Mutations in a minibinder against a clostridial OmpR/PhoB-type protein

The target is an OmpR/PhoB-type domain-containing protein from Clostridia.

Target sequence: MAFIESTELVMCTDIPSAPLRYKALCIDAACRQVFWQGKFIELTPMEFDVFHLLARRPGRVFSQREIYEFAAPDSFDSSWTGISSIIYKLRHKLNADFIQTVYGKGYKFLPP

Starting binder sequence: SQEEREEEEDRQLLQNLMNLFEEYGDDMSPEEGRKLMMEFLSGAHSEKYREKARRAFLKWLARN

The predicted pose of the binder on its target:
Amino acid sequence: MAFIESTELVMCTDIPSAPLRYKALCIDAACRQVFWQGKFIELTPMEFDVFHLLARRPGRVFSQREIYEFAAPDSFDSSWTGISSIIYKLRHKLNADFIQTVYGKGYKFLPP
Amino acid sequence: SQEEREEEEDRQLLQNLMNLFEEYGDDMSPEEGRKLMMEFLSGAHSEKYREKARRAFLKWLARN
Repeated sequence: MAFIESTELVMCTDIPSAPLRYKALCIDAACRQVFWQGKFIELTPMEFDVFHLLARRPGRVFSQREIYEFAAPDSFDSSWTGISSIIYKLRHKLNADFIQTVYGKGYKFLPP
Repeated sequence: SQEEREEEEDRQLLQNLMNLFEEYGDDMSPEEGRKLMMEFLSGAHSEKYREKARRAFLKWLARN
């Protein structure tokens, strides 16, 4: 069950966590969920963190090392070398071109 | 040492590329495969491993 059947709307009184919205794309960091054209896209924790990182700064090029540093899980066994696999899996699951490779430099988010 | 670290990173990059070709290769266009190979080349430290990546791409391309 990806979602609570009851839509609990308890809002934080300080700074509410608003989803990132780019037309039909919704990236909700509070729920760690991605919706595209109304469909839930199931991502692993690492895939979500990478996608969310890129989407927070549209157009900013992040190197694989930067992506790992800012979005990686708390594991000393992994390294930045797995980022290209994460990017491929993101592209595959989204079936849409939200992530552009900038050869020799890294990846950037392209909003729809 | 730094040299040992760089070689381990290159080995991991190459293995990741080969795993993607094995797992996703039947659904992957030649253009997608070339993009993956180019992403490996941008991250690799040594020409030895860049050459291995080019060979892995060409081998995959010949099968598809």

All structures and binding outcomes described here are computed predictions, not laboratory measurements.

The first variant is E39Y+G43L, both in the binder's second helix. E39 forms a salt bridge with target R91, hydrogen-bonds to target T101 and Y107 and lies against Y103, while binder G43 only grazes target W80. The variant is predicted to bind more weakly than the starting design, which remains the parent sequence. It has no reliable placement on the target. Losing the carboxylate is a plausible cause, though the added bulk at 43 may also matter.

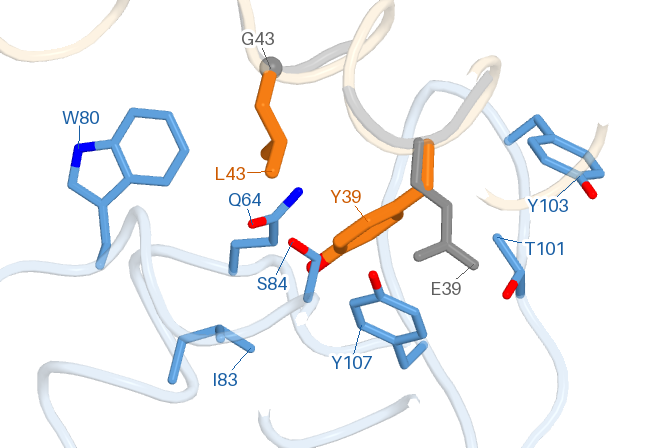
E39Y+G43L laid onto the parent's pose, with old side chains in gray, new ones in orange and target residues, including W80, T101, Y103 and Y107, in blue. The close-ups each come from a single predicted structure, whose polar contacts are dashed; the text counts only contacts that most of the models share.

Q12E+M38L changes a first-helix glutamine that hydrogen-bonds to target S79 and T81, and a second-helix methionine that rests on target Y103. Predicted binding is about the same, and neither mutation is kept. E12 makes the same hydrogen bonds, while L38 only skims Y103, which suggests that close contact there contributes little.

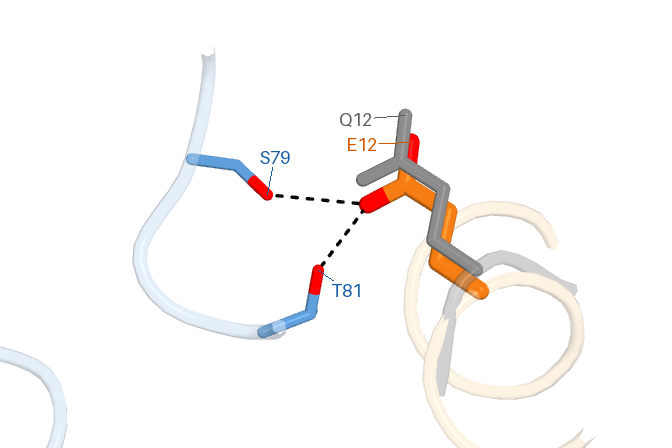
Q12E beside target S79 and T81.

L13I alters a first-helix leucine that sits against target W80 and T81. This variant comes out ahead in the prediction and becomes the parent sequence. I13 keeps the contact with T81 but gives up W80, and binder F40 now settles against target S84. Isoleucine branches closer to the backbone than leucine, and that shape may let the two helices seat better.

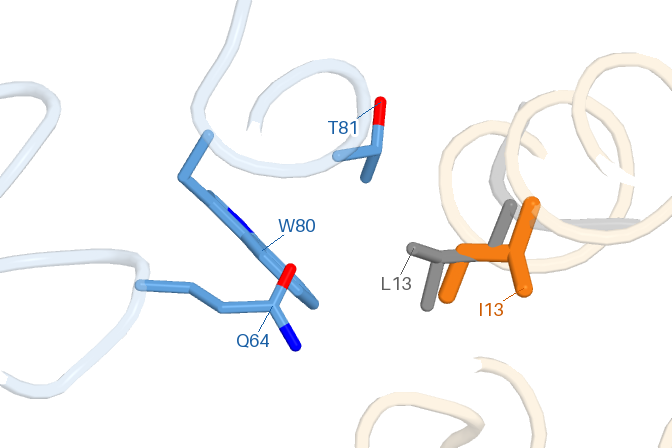
L13I with target Q64, W80 and T81.

One helical turn along, N16T replaces an asparagine that hydrogen-bonds to the backbone of target T81. Binding is predicted to be far weaker, so N16 stays. No dependable bound arrangement emerges. Threonine is also polar, but it is probably too short to reach the backbone as the amide does.

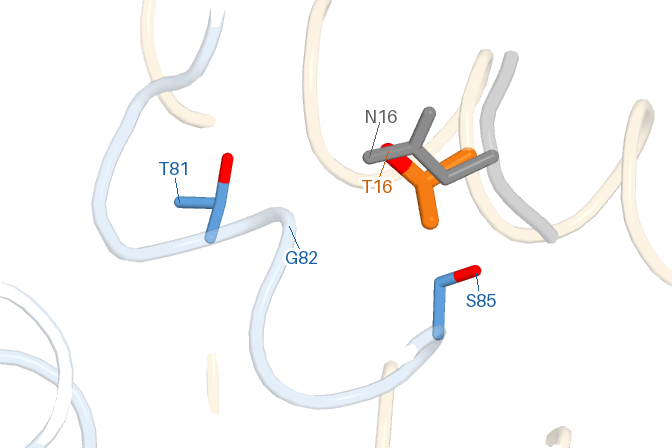
N16T near target T81, G82 and S85.

In D27E+N64Q, the aspartate at the end of the first helix only brushes target H92, and the binder's terminal asparagine has no lasting target contact. The pair is predicted to bind more tightly, and both mutations are carried forward. E27 hydrogen-bonds to H92, while Q64 remains out of contact. The longer reach of glutamate is the likely explanation, although neither mutation is tested alone.

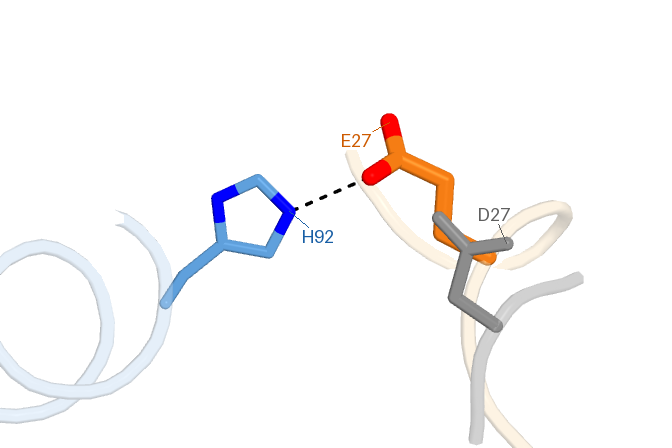
D27E next to target H92.

L20Q+E39K involves both contacting helices. Binder L20, in the first, nestles against target S85 and Y88, and binder E39 links to target R91, T101 and Y107. The variant falls far behind the parent sequence in the prediction and is dropped. Its position on the target is uncertain. Either mutation could be responsible, since glutamine makes a nonpolar contact polar and lysine brings a positive charge toward an arginine.

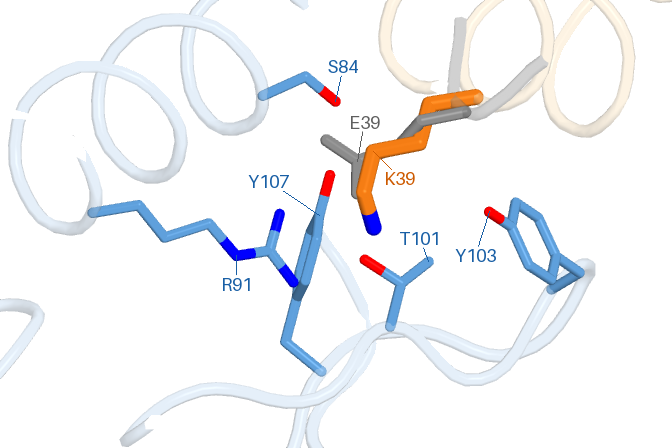
E39K laid onto the parent's pose among target S84, R91, T101, Y103 and Y107.

E27Q+E39M exchanges two binder glutamates, the one bonded to target H92 and the one paired with target R91. Predicted binding is much weaker, and both glutamates are retained. The model finds no convincing complex. Methionine has the length of glutamate but cannot form its salt bridge, whereas glutamine can still hydrogen-bond, so position 39 is the stronger suspect on chemical grounds.

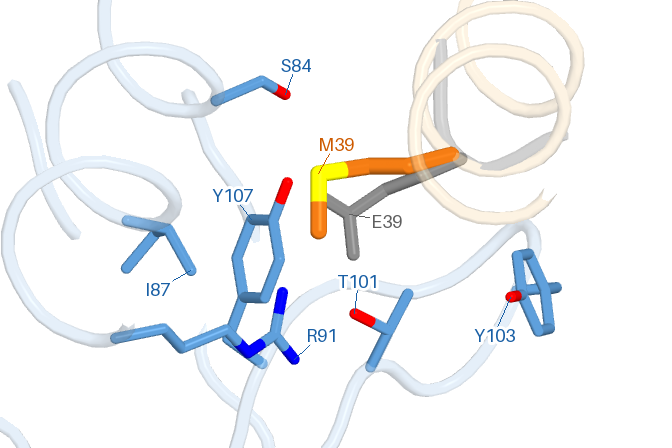
E39M superimposed on the parent's pose, with target residues including R91, T101 and Y107.

Q12E is next tried alone, at the glutamine that hydrogen-bonds to target S79 and T81. It comes out level in the prediction, leaving the parent sequence unchanged. E12 preserves both bonds and also leans on T81. Serine and threonine hydroxyls can donate to an amide or a carboxylate, which may be why either serves.

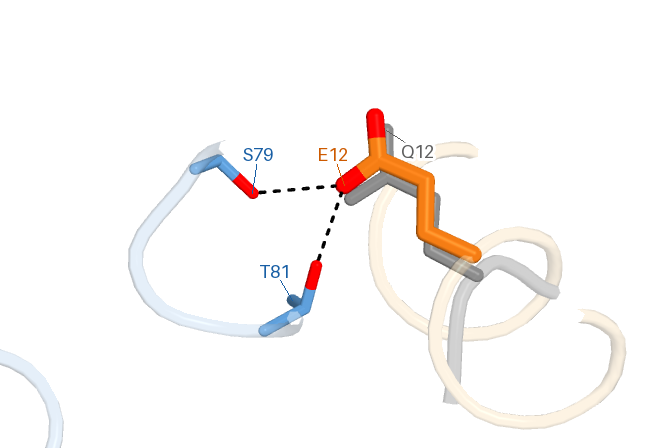
Q12E with target residues S79 and T81.

L20V+Y24D changes neighbors on one face of the first helix. L20 contacts target S85 and Y88, and binder Y24 lies across target Y88, K89 and H92. The variant is predicted to bind far more weakly and is set aside. It cannot be placed with confidence. Both replacements are smaller and one is charged, so they probably remove much of the nonpolar cover around the Y88 ring.

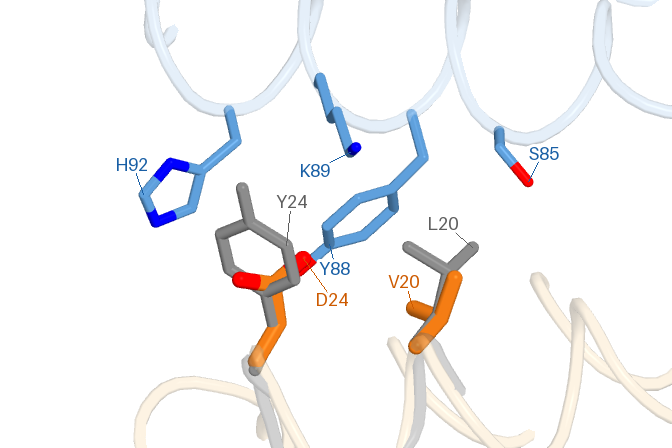
L20V+Y24D laid onto the parent's pose beside target S85, Y88, K89 and H92.

E9H+F40V replaces a first-helix glutamate that hydrogen-bonds to target W80 and touches T81, along with the second-helix phenylalanine resting on target S84. The prediction puts this variant far behind, and it is not kept. The binder shifts: H9 just reaches target G104, V40 has no stable partner, and binder Q12 and I13 lose their hold on the target's S79 to T81 stretch. New contacts, from binder N16 to target S84 and binder E32 to target H92, apparently do not compensate. One or both original residues may help fix the binder's position.

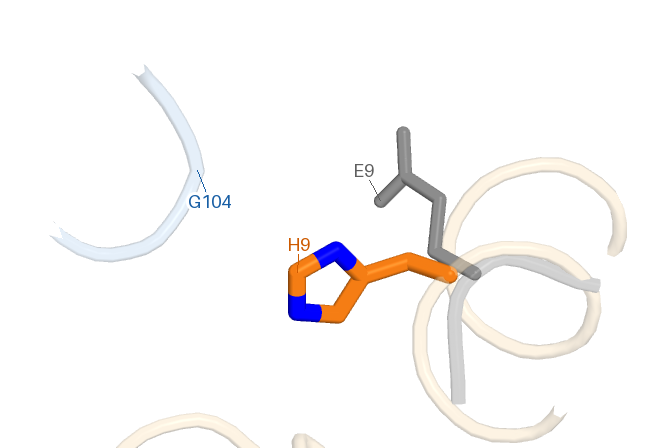
E9H near target G104, with the parent binder laid onto the variant's pose.

E39G removes the side chain that engages target R91, T101 and Y107. Much weaker binding is predicted, and the parent sequence stands. As with tyrosine, lysine and methionine here, no trustworthy complex results, but this time there is no second mutation to share the blame. Glycine may also loosen the helix, yet the common thread appears to be loss of the carboxylate and its bonds.

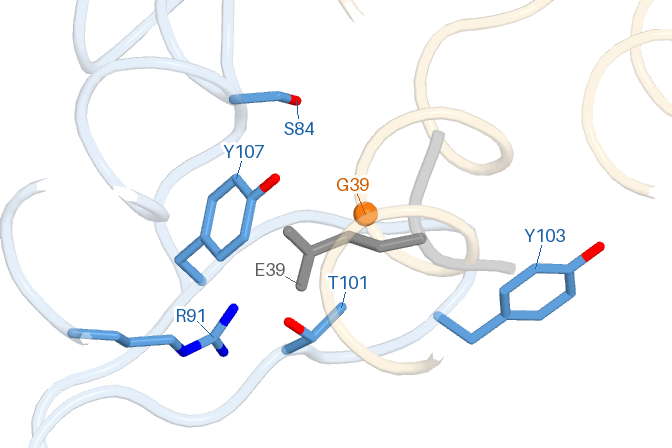
E39G with target S84, R91, T101, Y103 and Y107.

Q12E+G43N combines the mutation facing target S79 and T81 with one at a second-helix glycine that has no persistent contact in the parent sequence. The combination comes out ahead in the prediction, and both mutations are adopted. E12 holds the existing hydrogen bonds, and N43 adds new ones to target Q64 and S84. Because Q12E alone makes no clear difference on the same parent, the gain probably comes from N43, whose amide can both donate and accept hydrogen bonds.

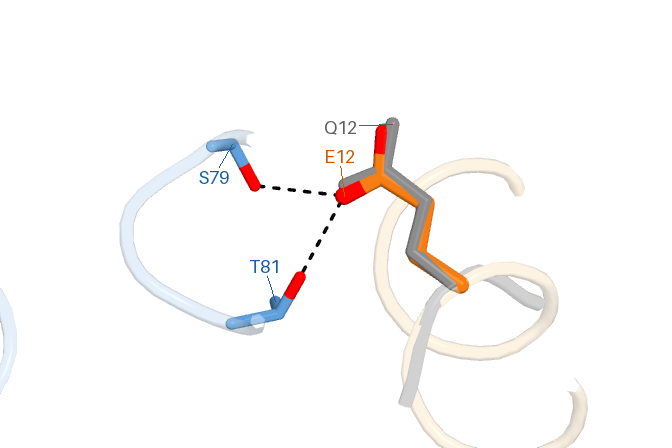
Q12E alongside target S79 and T81.

M38E+A53M changes a methionine now only in glancing contact with target Y103, and a third-helix alanine with no regular target contact. The variant is predicted to bind more tightly and becomes the parent sequence. E38 still only skims Y103, and M53 finds no steady partner on the target, so the contacts do not explain the gain.

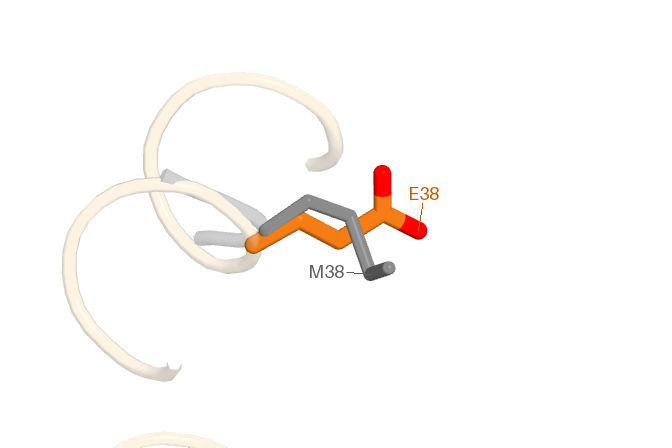
M38E, with no target residue close enough to be drawn.

E38M returns that lightly contacting glutamate to methionine while leaving binder M53 in place. The prediction is essentially unchanged, and E38 stays. M38 likewise just grazes target Y103. This hints that the preceding gain owes more to A53M, by a route the interface does not reveal.

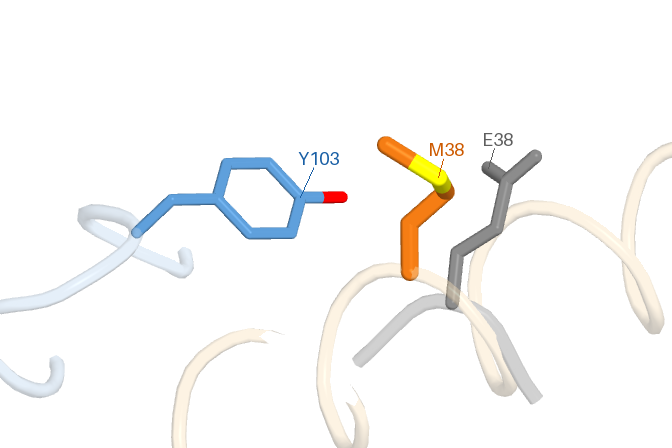
E38M beside target Y103.

E27A+H45N replaces the glutamate that hydrogen-bonds to and rests against target H92, and a binder loop histidine that lightly touches target W80. This variant comes out behind in the prediction and is discarded. Neither new residue keeps a consistent target contact. The result fits a useful bond between E27 and H92, although a contribution from H45N cannot be excluded.

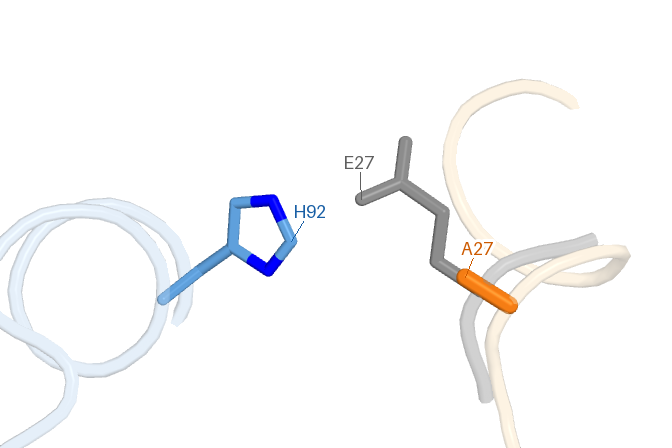
E27A next to target H92.

L20V, now on its own, shortens the leucine lying against target S85 and Y88. It is predicted to bind far more weakly, so L20 is kept. V20 still contacts both residues, and binder E12 gains a contact with target T81, so the list of partners does not account for so large a loss. Valine may fill the space less snugly, and it is generally less favorable in a helix.

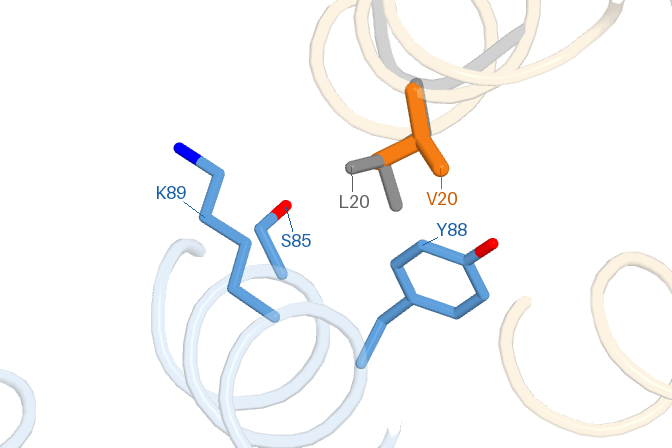
L20V with target S85, Y88 and K89.

The best design of the series carries Q12E+L13I+D27E+M38E+G43N+A53M+N64Q. It is predicted to bind far more tightly than the starting design, and its interface is modelled with confidence.

Final binder sequence: SQEEREEEEDREILQNLMNLFEEYGDEMSPEEGRKLMEEFLSNAHSEKYREKMRRAFLKWLARQ

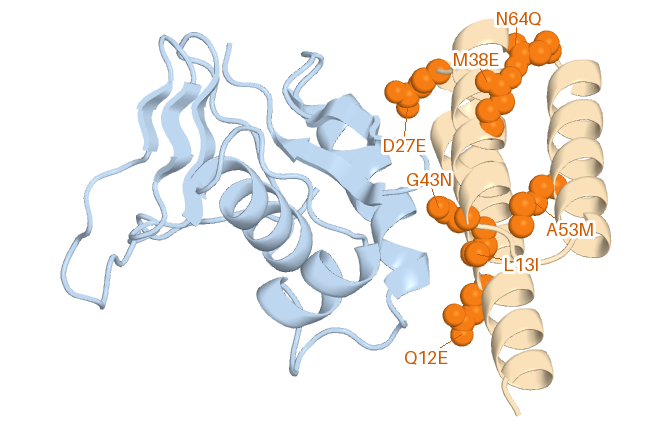
The whole final complex, with the target in pale blue, the binder in pale orange and the side chains that differ from the start as orange spheres.

Against this target, the predictions favor two binder helices that combine a nonpolar patch with well-placed polar side chains. The clearest requirements are glutamate at binder position 39 for target R91, T101 and Y107, asparagine at 16 for the backbone of target T81, and leucine at 20 against target S85 and Y88. Binder Y24, M28 and L36 complete the cover around Y88, although Y24 is mutated only in a pair and the other two are untested.

Around these, the predictions favor isoleucine at binder position 13 against target T81 and, on evidence from paired mutations, glutamate at 27 to reach target H92 and asparagine at 43 for target Q64 and S84. Binder E9 and F40, facing target W80 and S84 respectively, are best kept until their roles are separated. There is more freedom at binder position 12, which accepts glutamine or glutamate, and at 38, where methionine, leucine and glutamate behave similarly. Binder M53 may help without contacting the target. The changes to avoid, according to the predictions, are removing or reversing the charge at 39, putting short branched residues at 16 or 20, and making the side chains around target Y88 smaller or more polar.